# Tuning a nanobody against a Cloacibacillus RelE/ParE toxin

Target, a type II toxin-antitoxin system RelE/ParE family toxin from Cloacibacillus: MGSFEVRFLEAALSDLEEITIYIATENKEAVKELHALIITRAKELSTLPYRGPKVPDEKISAMGFRYLSIGKYLIFYKTEKDTVFIHRILDGRRDYPWLF

Starting nanobody: QWQLVESGGGLVQAGGSLRLSCTASGFTVGDNAMGWYRQTAGNEREWVAFILSSGGIRYADSVKGRFTISRDNAKNTVYLQMNSLKPEDTAVYYCAALDRRDLTYFHWGQGTPVTVSS

Computed backbone of the complex, before any changes:
Amino acid sequence: MGSFEVRFLEAALSDLEEITIYIATENKEAVKELHALIITRAKELSTLPYRGPKVPDEKISAMGFRYLSIGKYLIFYKTEKDTVFIHRILDGRRDYPWLF
Amino acid sequence: QWQLVESGGGLVQAGGSLRLSCTASGFTVGDNAMGWYRQTAGNEREWVAFILSSGGIRYADSVKGRFTISRDNAKNTVYLQMNSLKPEDTAVYYCAALDRRDLTYFHWGQGTPVTVSS
Repeated sequence: MGSFEVRFLEAALSDLEEITIYIATENKEAVKELHALIITRAKELSTLPYRGPKVPDEKISAMGFRYLSIGKYLIFYKTEKDTVFIHRILDGRRDYPWLF
Repeated sequence: QWQLVESGGGLVQAGGSLRLSCTASGFTVGDNAMGWYRQTAGNEREWVAFILSSGGIRYADSVKGRFTISRDNAKNTVYLQMNSLKPEDTAVYYCAALDRRDLTYFHWGQGTPVTVSS
């Protein structure tokens, strides 16, 4: 009986880098708070991998994606075997279905 | 320890060009988001151009079309080619690396001053 491993995929890491670069020009403390919250919420998935709702888009949901909300950002993830893969971290106001 | 050394700053007439260089030691530029910020007196640093760890390139709107960022992995160096310079581009330019081990931490160079005269 173990917990799930949580791994950030390359695209999610690039999403984080872009967010950091963008926000850091305006408010470095907000970047640190956002990153800490993202990490904390992602770590909760190690024991509750299905806690996030399914993505509303029919196609993306059928691919097995779920999401977590943090402010205006959505963390898109998918669980396979014993691992939760963080795929993307995107502004929820974007037209994100075309980014999959 | 991670070090970044900038060079290439100076005084240039409006409309002119400069090329900034940033040589890294202690880490590989190709593995990290790398780029440039600038700072004018009395203001916070603002981002200018970055190469993300994925290889994607981003520019601030104020420099898009005029500045080009590139890297030479063999020399462990990042460049900023600045063309069509304006007096508003006058600033101290800092090379920055976003530490892939802690994506909230930047490593900074000492800065290289750029002055664009009208």

The site was a mostly helical stretch of the target, where acidic Glu17 and Glu18 lay beside a less polar patch of Thr20, Ile21 and Ala24, with Lys32 and His35 further along. Residues are numbered sequentially along each chain, not by an antibody scheme.

All structures and outcomes were computed rather than measured, with each swap judged from a predicted interface. Every candidate was built from and compared with the reference, the best design so far.

## 1. L52N, S53K and L103R

Together, L52N, S53K and L103R underperformed badly in silico, and the complex could not be modelled reliably. The binder's Ser53 had hydrogen-bonded to target Glu17, and its Leu103 had rested against target Leu16. Long, charged replacements may have suited neither role, though no swap was tested alone.

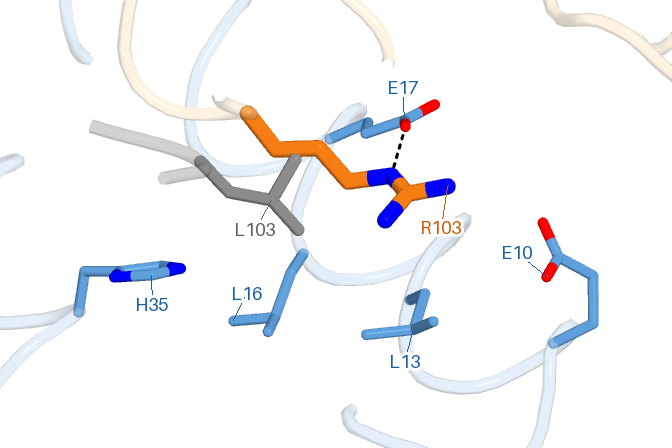
L103R near target Glu10, Leu13, Leu16, Glu17 and His35, with the old side chain gray, the new one orange and target residues blue. Only one of the repeated predictions is pictured each time, with dashes for its possible hydrogen bonds; only those that persist from model to model count as bonds in the text.

## 2. R58E and T104S

The candidate with R58E and T104S came out behind in the prediction, without a dependable binding mode. Arg58 in CDR2 had formed a salt bridge with target Glu18, so reversing its charge plausibly turned attraction into repulsion.

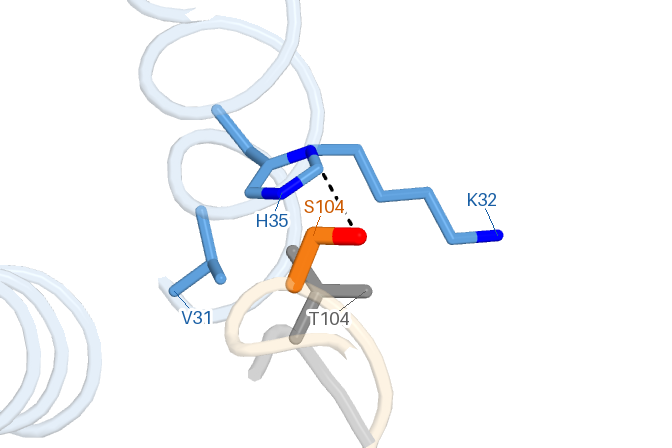
T104S beside target Val31, Lys32 and His35.

## 3. F50Y, S53I and R58G

Combining F50Y, S53I and R58G gave a far poorer predicted binder whose placement was uncertain. Isoleucine lacks the hydroxyl that binder Ser53 had offered target Glu17, and glycine cannot form a salt bridge with target Glu18. Tyrosine also added polarity to a ring that had met target Ile21. Any of these could have mattered.

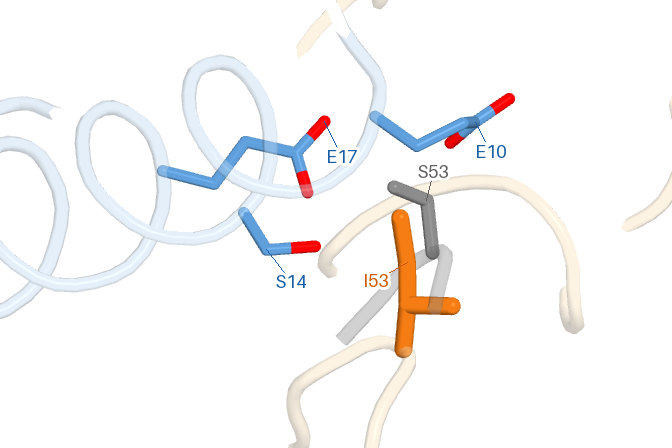
S53I with target Glu10, Ser14 and Glu17.

## 4. R58E and L98V

Pairing R58E with L98V was predicted to be very harmful and yielded no trustworthy complex. Besides reversing the charge near target Glu18, it shortened a CDR3 side chain lying on target Glu17 and Thr20. The two effects could not be separated.

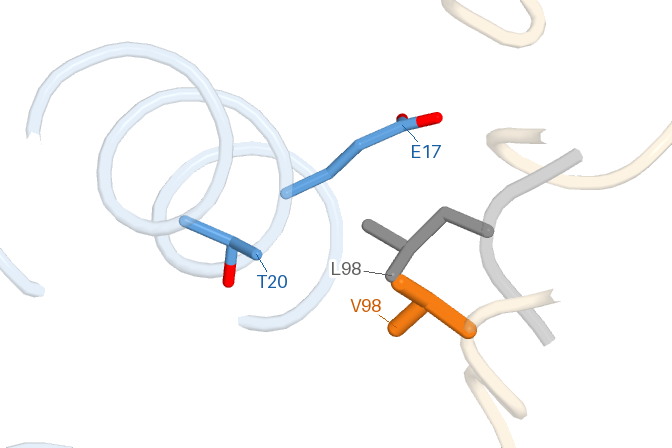
L98V next to target Glu17 and Thr20.

## 5. T104S and F106V

With T104S and F106V, the candidate outperformed the starting design in silico and became the reference. Binder Ser104 stayed against target Lys32 and His35 and added a backbone hydrogen bond to His35. Binder Leu103 switched its backbone hydrogen bond from target Thr20 to His35, while Val106 only grazed target Thr20 and Ala24, which phenylalanine had covered. Smaller side chains may have let CDR3 settle differently.

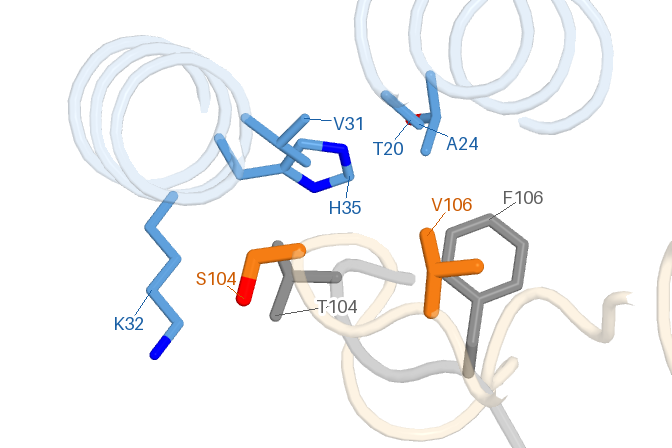
T104S and F106V among target Thr20, Ala24, Val31, Lys32 and His35.

## 6. A33G, S54N and V106F

The swaps A33G, S54N and V106F came out behind in the prediction. Binder Phe106 regained its contact with target Thr20 and Ala24, and Asn54 hydrogen-bonded to target Ser14. Target Glu17 lost most of its contact with binder position 33 but gained packing from Leu52. These contacts did not readily explain the decline.

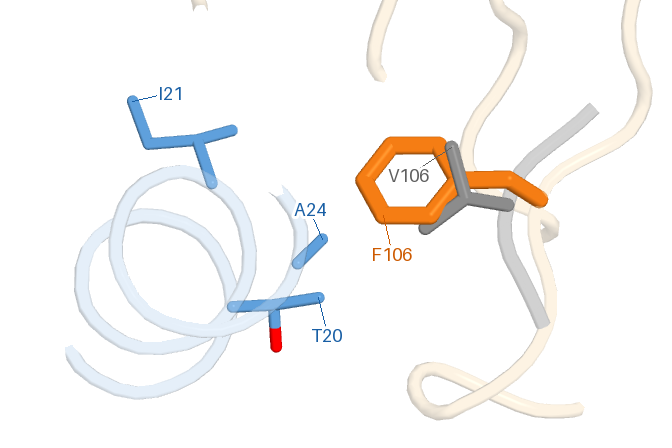
V106F by target Thr20, Ile21 and Ala24.

## 7. L98R

On its own, L98R was predicted to destabilize the complex greatly, leaving no reliable arrangement. Binder Leu98 had nestled against target Glu17, Thr20 and Ile21. Despite the nearby acid, arginine was probably too long and polar for that space.

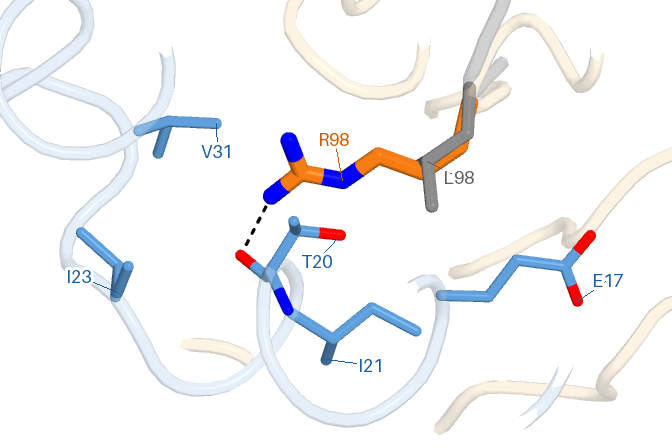
L98R amid target Glu17, Thr20, Ile21, Ile23 and Val31.

## 8. A33G, S54N and L98V

A33G, S54N and L98V made a better predicted binder, and all three were carried forward. Binder Gly33 formed a backbone hydrogen bond to target Glu17, Asn54 bonded to target Ser14, and Val98 still lay against target Glu17 and Thr20. The binder's Arg45, Trp47 and Leu52 gained packing with target Thr25, Tyr22 and Glu17, respectively.

Trimming two side chains perhaps allowed a closer fit. Each swap had appeared in a losing candidate, so a combination's outcome was a poor guide to its parts.

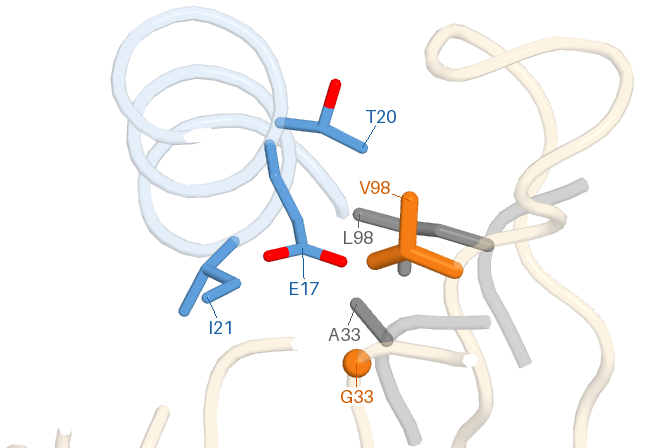
L98V and A33G with target Glu17, Thr20 and Ile21.

## 9. S104Q

S104Q underperformed the new reference in silico. Glutamine kept serine's contacts with target Lys32 and His35 but not Val31, and binder Arg45 lost its packing against target Thr25. Binder Arg100 gained a salt bridge to target Glu17, which apparently did not compensate.

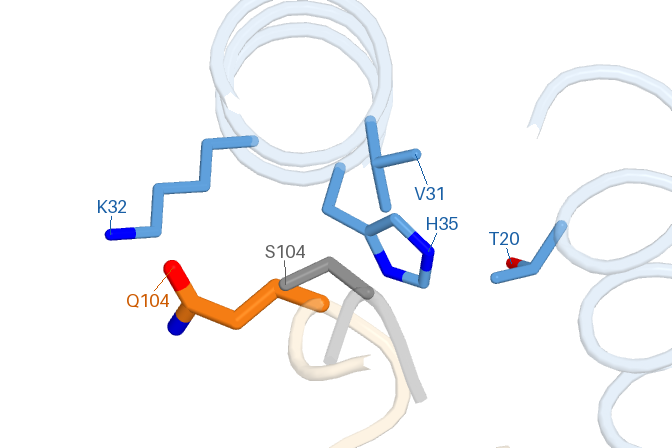
S104Q near target Thr20, Val31, Lys32 and His35.

## 10. L52F and V98L

The candidate carrying L52F and V98L fell far behind in the prediction and could not be placed with confidence. Binder Leu52 and Val98 had both touched target Glu17, so enlarging them together may have crowded that helix.

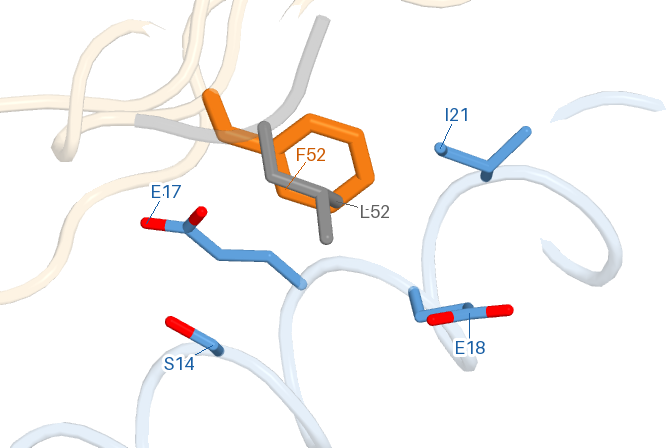
L52F beside target Ser14, Glu17, Glu18 and Ile21.

## 11. S104T

Restoring threonine through S104T was predicted to be harmful. Both residues met target Val31, Lys32 and His35, so the contacts offered no explanation. The isolated swap did show that serine was preferred in this background.

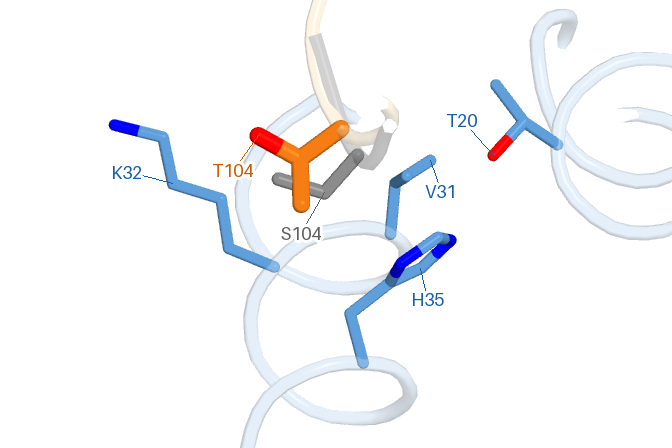
S104T with target Thr20, Val31, Lys32 and His35.

## 12. S104G

S104G produced a poorer predicted binder. Glycine scarcely reached target Val31, Lys32 and His35, although binder Arg100 again paired with target Glu17. Taken with the glutamine and threonine results, this suggested that position 104 needed a side chain, but a very small one.

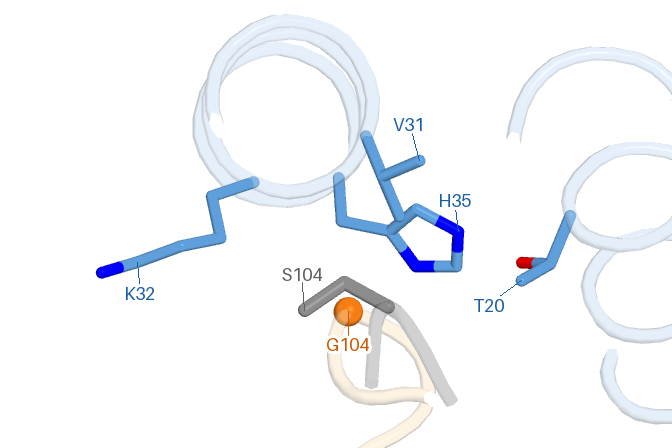
S104G by target Thr20, Val31, Lys32 and His35.

## 13. N54G and S104Q

N54G with S104Q underperformed by a wide margin in silico. Binder position 54 lost its hydrogen bond to target Ser14, and position 104 gave up target Val31 while gaining a backbone bond to His35. The drop exceeded that of S104Q alone, suggesting that Asn54 contributed through its bond or by keeping CDR2 less flexible.

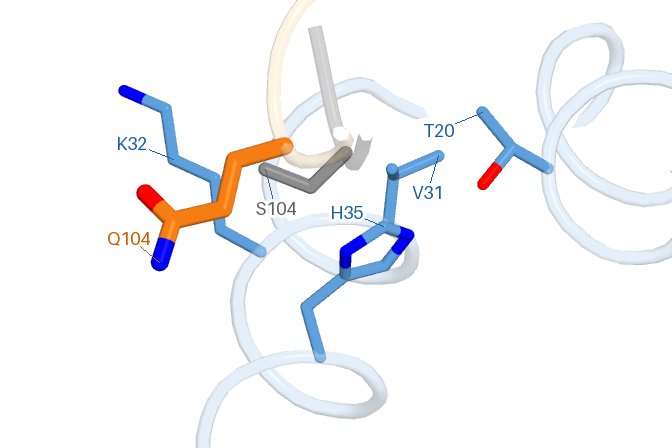
S104Q among target Thr20, Val31, Lys32 and His35.

## 14. S53Y and S104T

Together, S53Y and S104T were predicted to destabilize the complex. Binder Tyr53 kept the backbone hydrogen bond to target Glu17 but traded the side-chain bond for one to target Glu10. Because S104T had already lost alone, the tyrosine's own effect remained unclear.

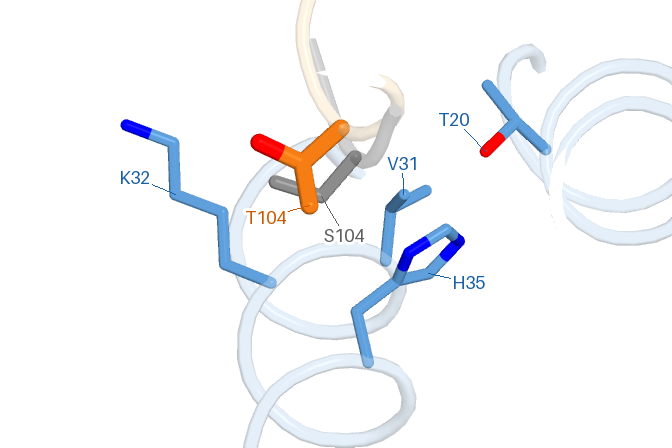
S104T next to target Thr20, Val31, Lys32 and His35.

## 15. R58N

The single swap R58N came out ahead in the prediction and set a new reference. The salt bridge with target Glu18 gave way to a hydrogen bond with target Tyr22, and binder Val106 settled against target Ala24. Salt bridges can yield little once the cost of shedding water and fixing a long side chain is paid, which may explain why a short, neutral amide did better.

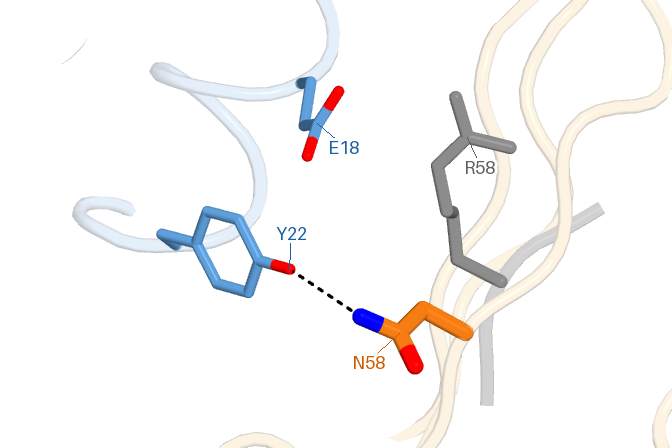
R58N with target Glu18 and Tyr22.

## 16. F50T, N58D and D102K

F50T, N58D and D102K gave a much poorer predicted binder. Binder Phe50 had spanned target Glu18, Ile21 and Tyr22, whereas threonine reached only Ile21. Binder Asp58 lost the bond to Tyr22, and Lys102 forfeited a salt bridge with target Lys32. Lost packing and repulsion between like charges may both have contributed.

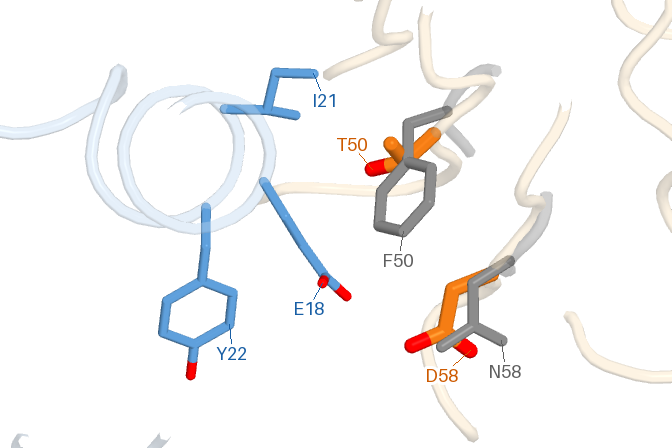
F50T and N58D near target Glu18, Ile21 and Tyr22.

## 17. L52R and V98Y

Introducing L52R and V98Y was predicted to be severely harmful, and no credible complex emerged. Binder Leu52 had contacted target Glu17 and Glu18, and Val98 had sat on target Glu17, Thr20 and Ile21. As in candidate 10, added bulk at both positions was a likely cause.

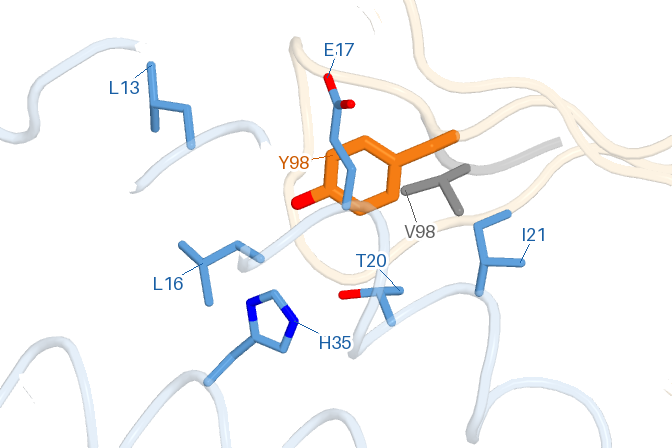
V98Y amid target Leu13, Leu16, Glu17, Thr20, Ile21 and His35.

## 18. V98S

V98S heavily underperformed the reference in silico. Serine only brushed target Glu17, Thr20 and Ile21, and the binder's Tyr37 and Arg45 lost packing against target Ile21 and Thr25, respectively. New salt bridges from binder Arg100 to target Glu10 and Glu17 seemingly could not replace valine's nonpolar fit.

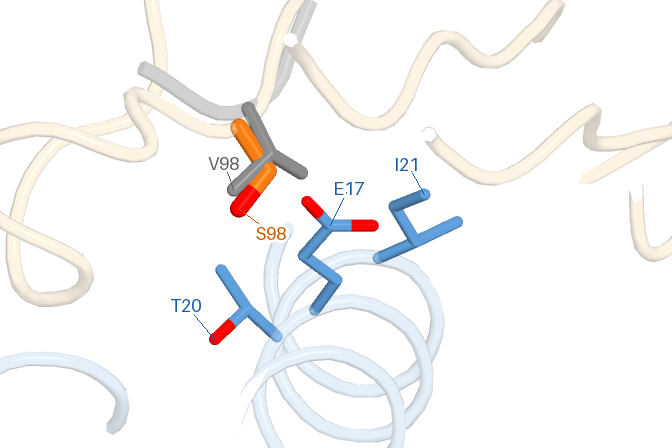
V98S beside target Glu17, Thr20 and Ile21.

## The final design and what the target wants

Candidate 15 was the best overall, a far better predicted binder than the start, with a confidently modelled interface. It carried A33G, S54N, R58N, L98V, T104S and F106V.

Final nanobody: QWQLVESGGGLVQAGGSLRLSCTASGFTVGDNGMGWYRQTAGNEREWVAFILSNGGINYADSVKGRFTISRDNAKNTVYLQMNSLKPEDTAVYYCAAVDRRDLSYVHWGQGTPVTVSS

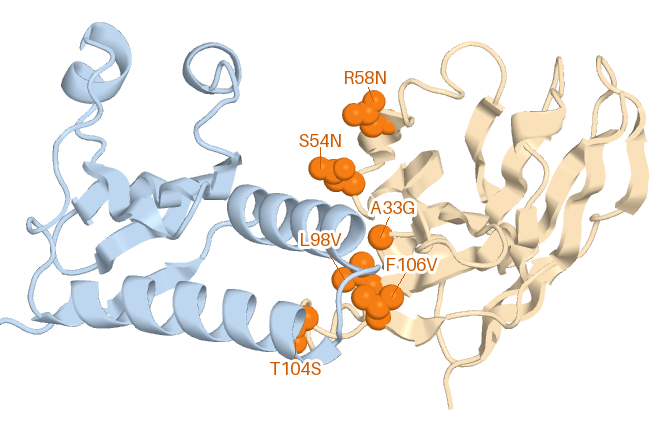
The final complex, with the target pale blue, the binder pale orange and side chains that differ from the start as orange spheres.

The predictions favored a close nonpolar fit along the target from Glu17 to Thr25. The binder's aromatic Tyr37, Trp47 and Phe50 surrounded target Ile21, with Leu52 on target Glu17 and Glu18 and a compact hydrophobic valine at position 98. Binder Gly33 and Ser53 hydrogen-bonded to Glu17, while Val106 and Trp108 covered target Ala24. Further along, binder Leu103 lay on target Leu13 and Leu16, and Asp102 paired with target Lys32.

Single swaps gave the firmest guidance. On the binder, the predictions favored neutral asparagine at 58, facing target Tyr22, and serine at 104, against target Lys32 and His35. They disfavored arginine or serine at 98, and glycine, threonine or glutamine at 104. Combined swaps also argued against enlarging 52 and 98 together. Overall, the predictions favored well-fitted side chains over extra salt bridges.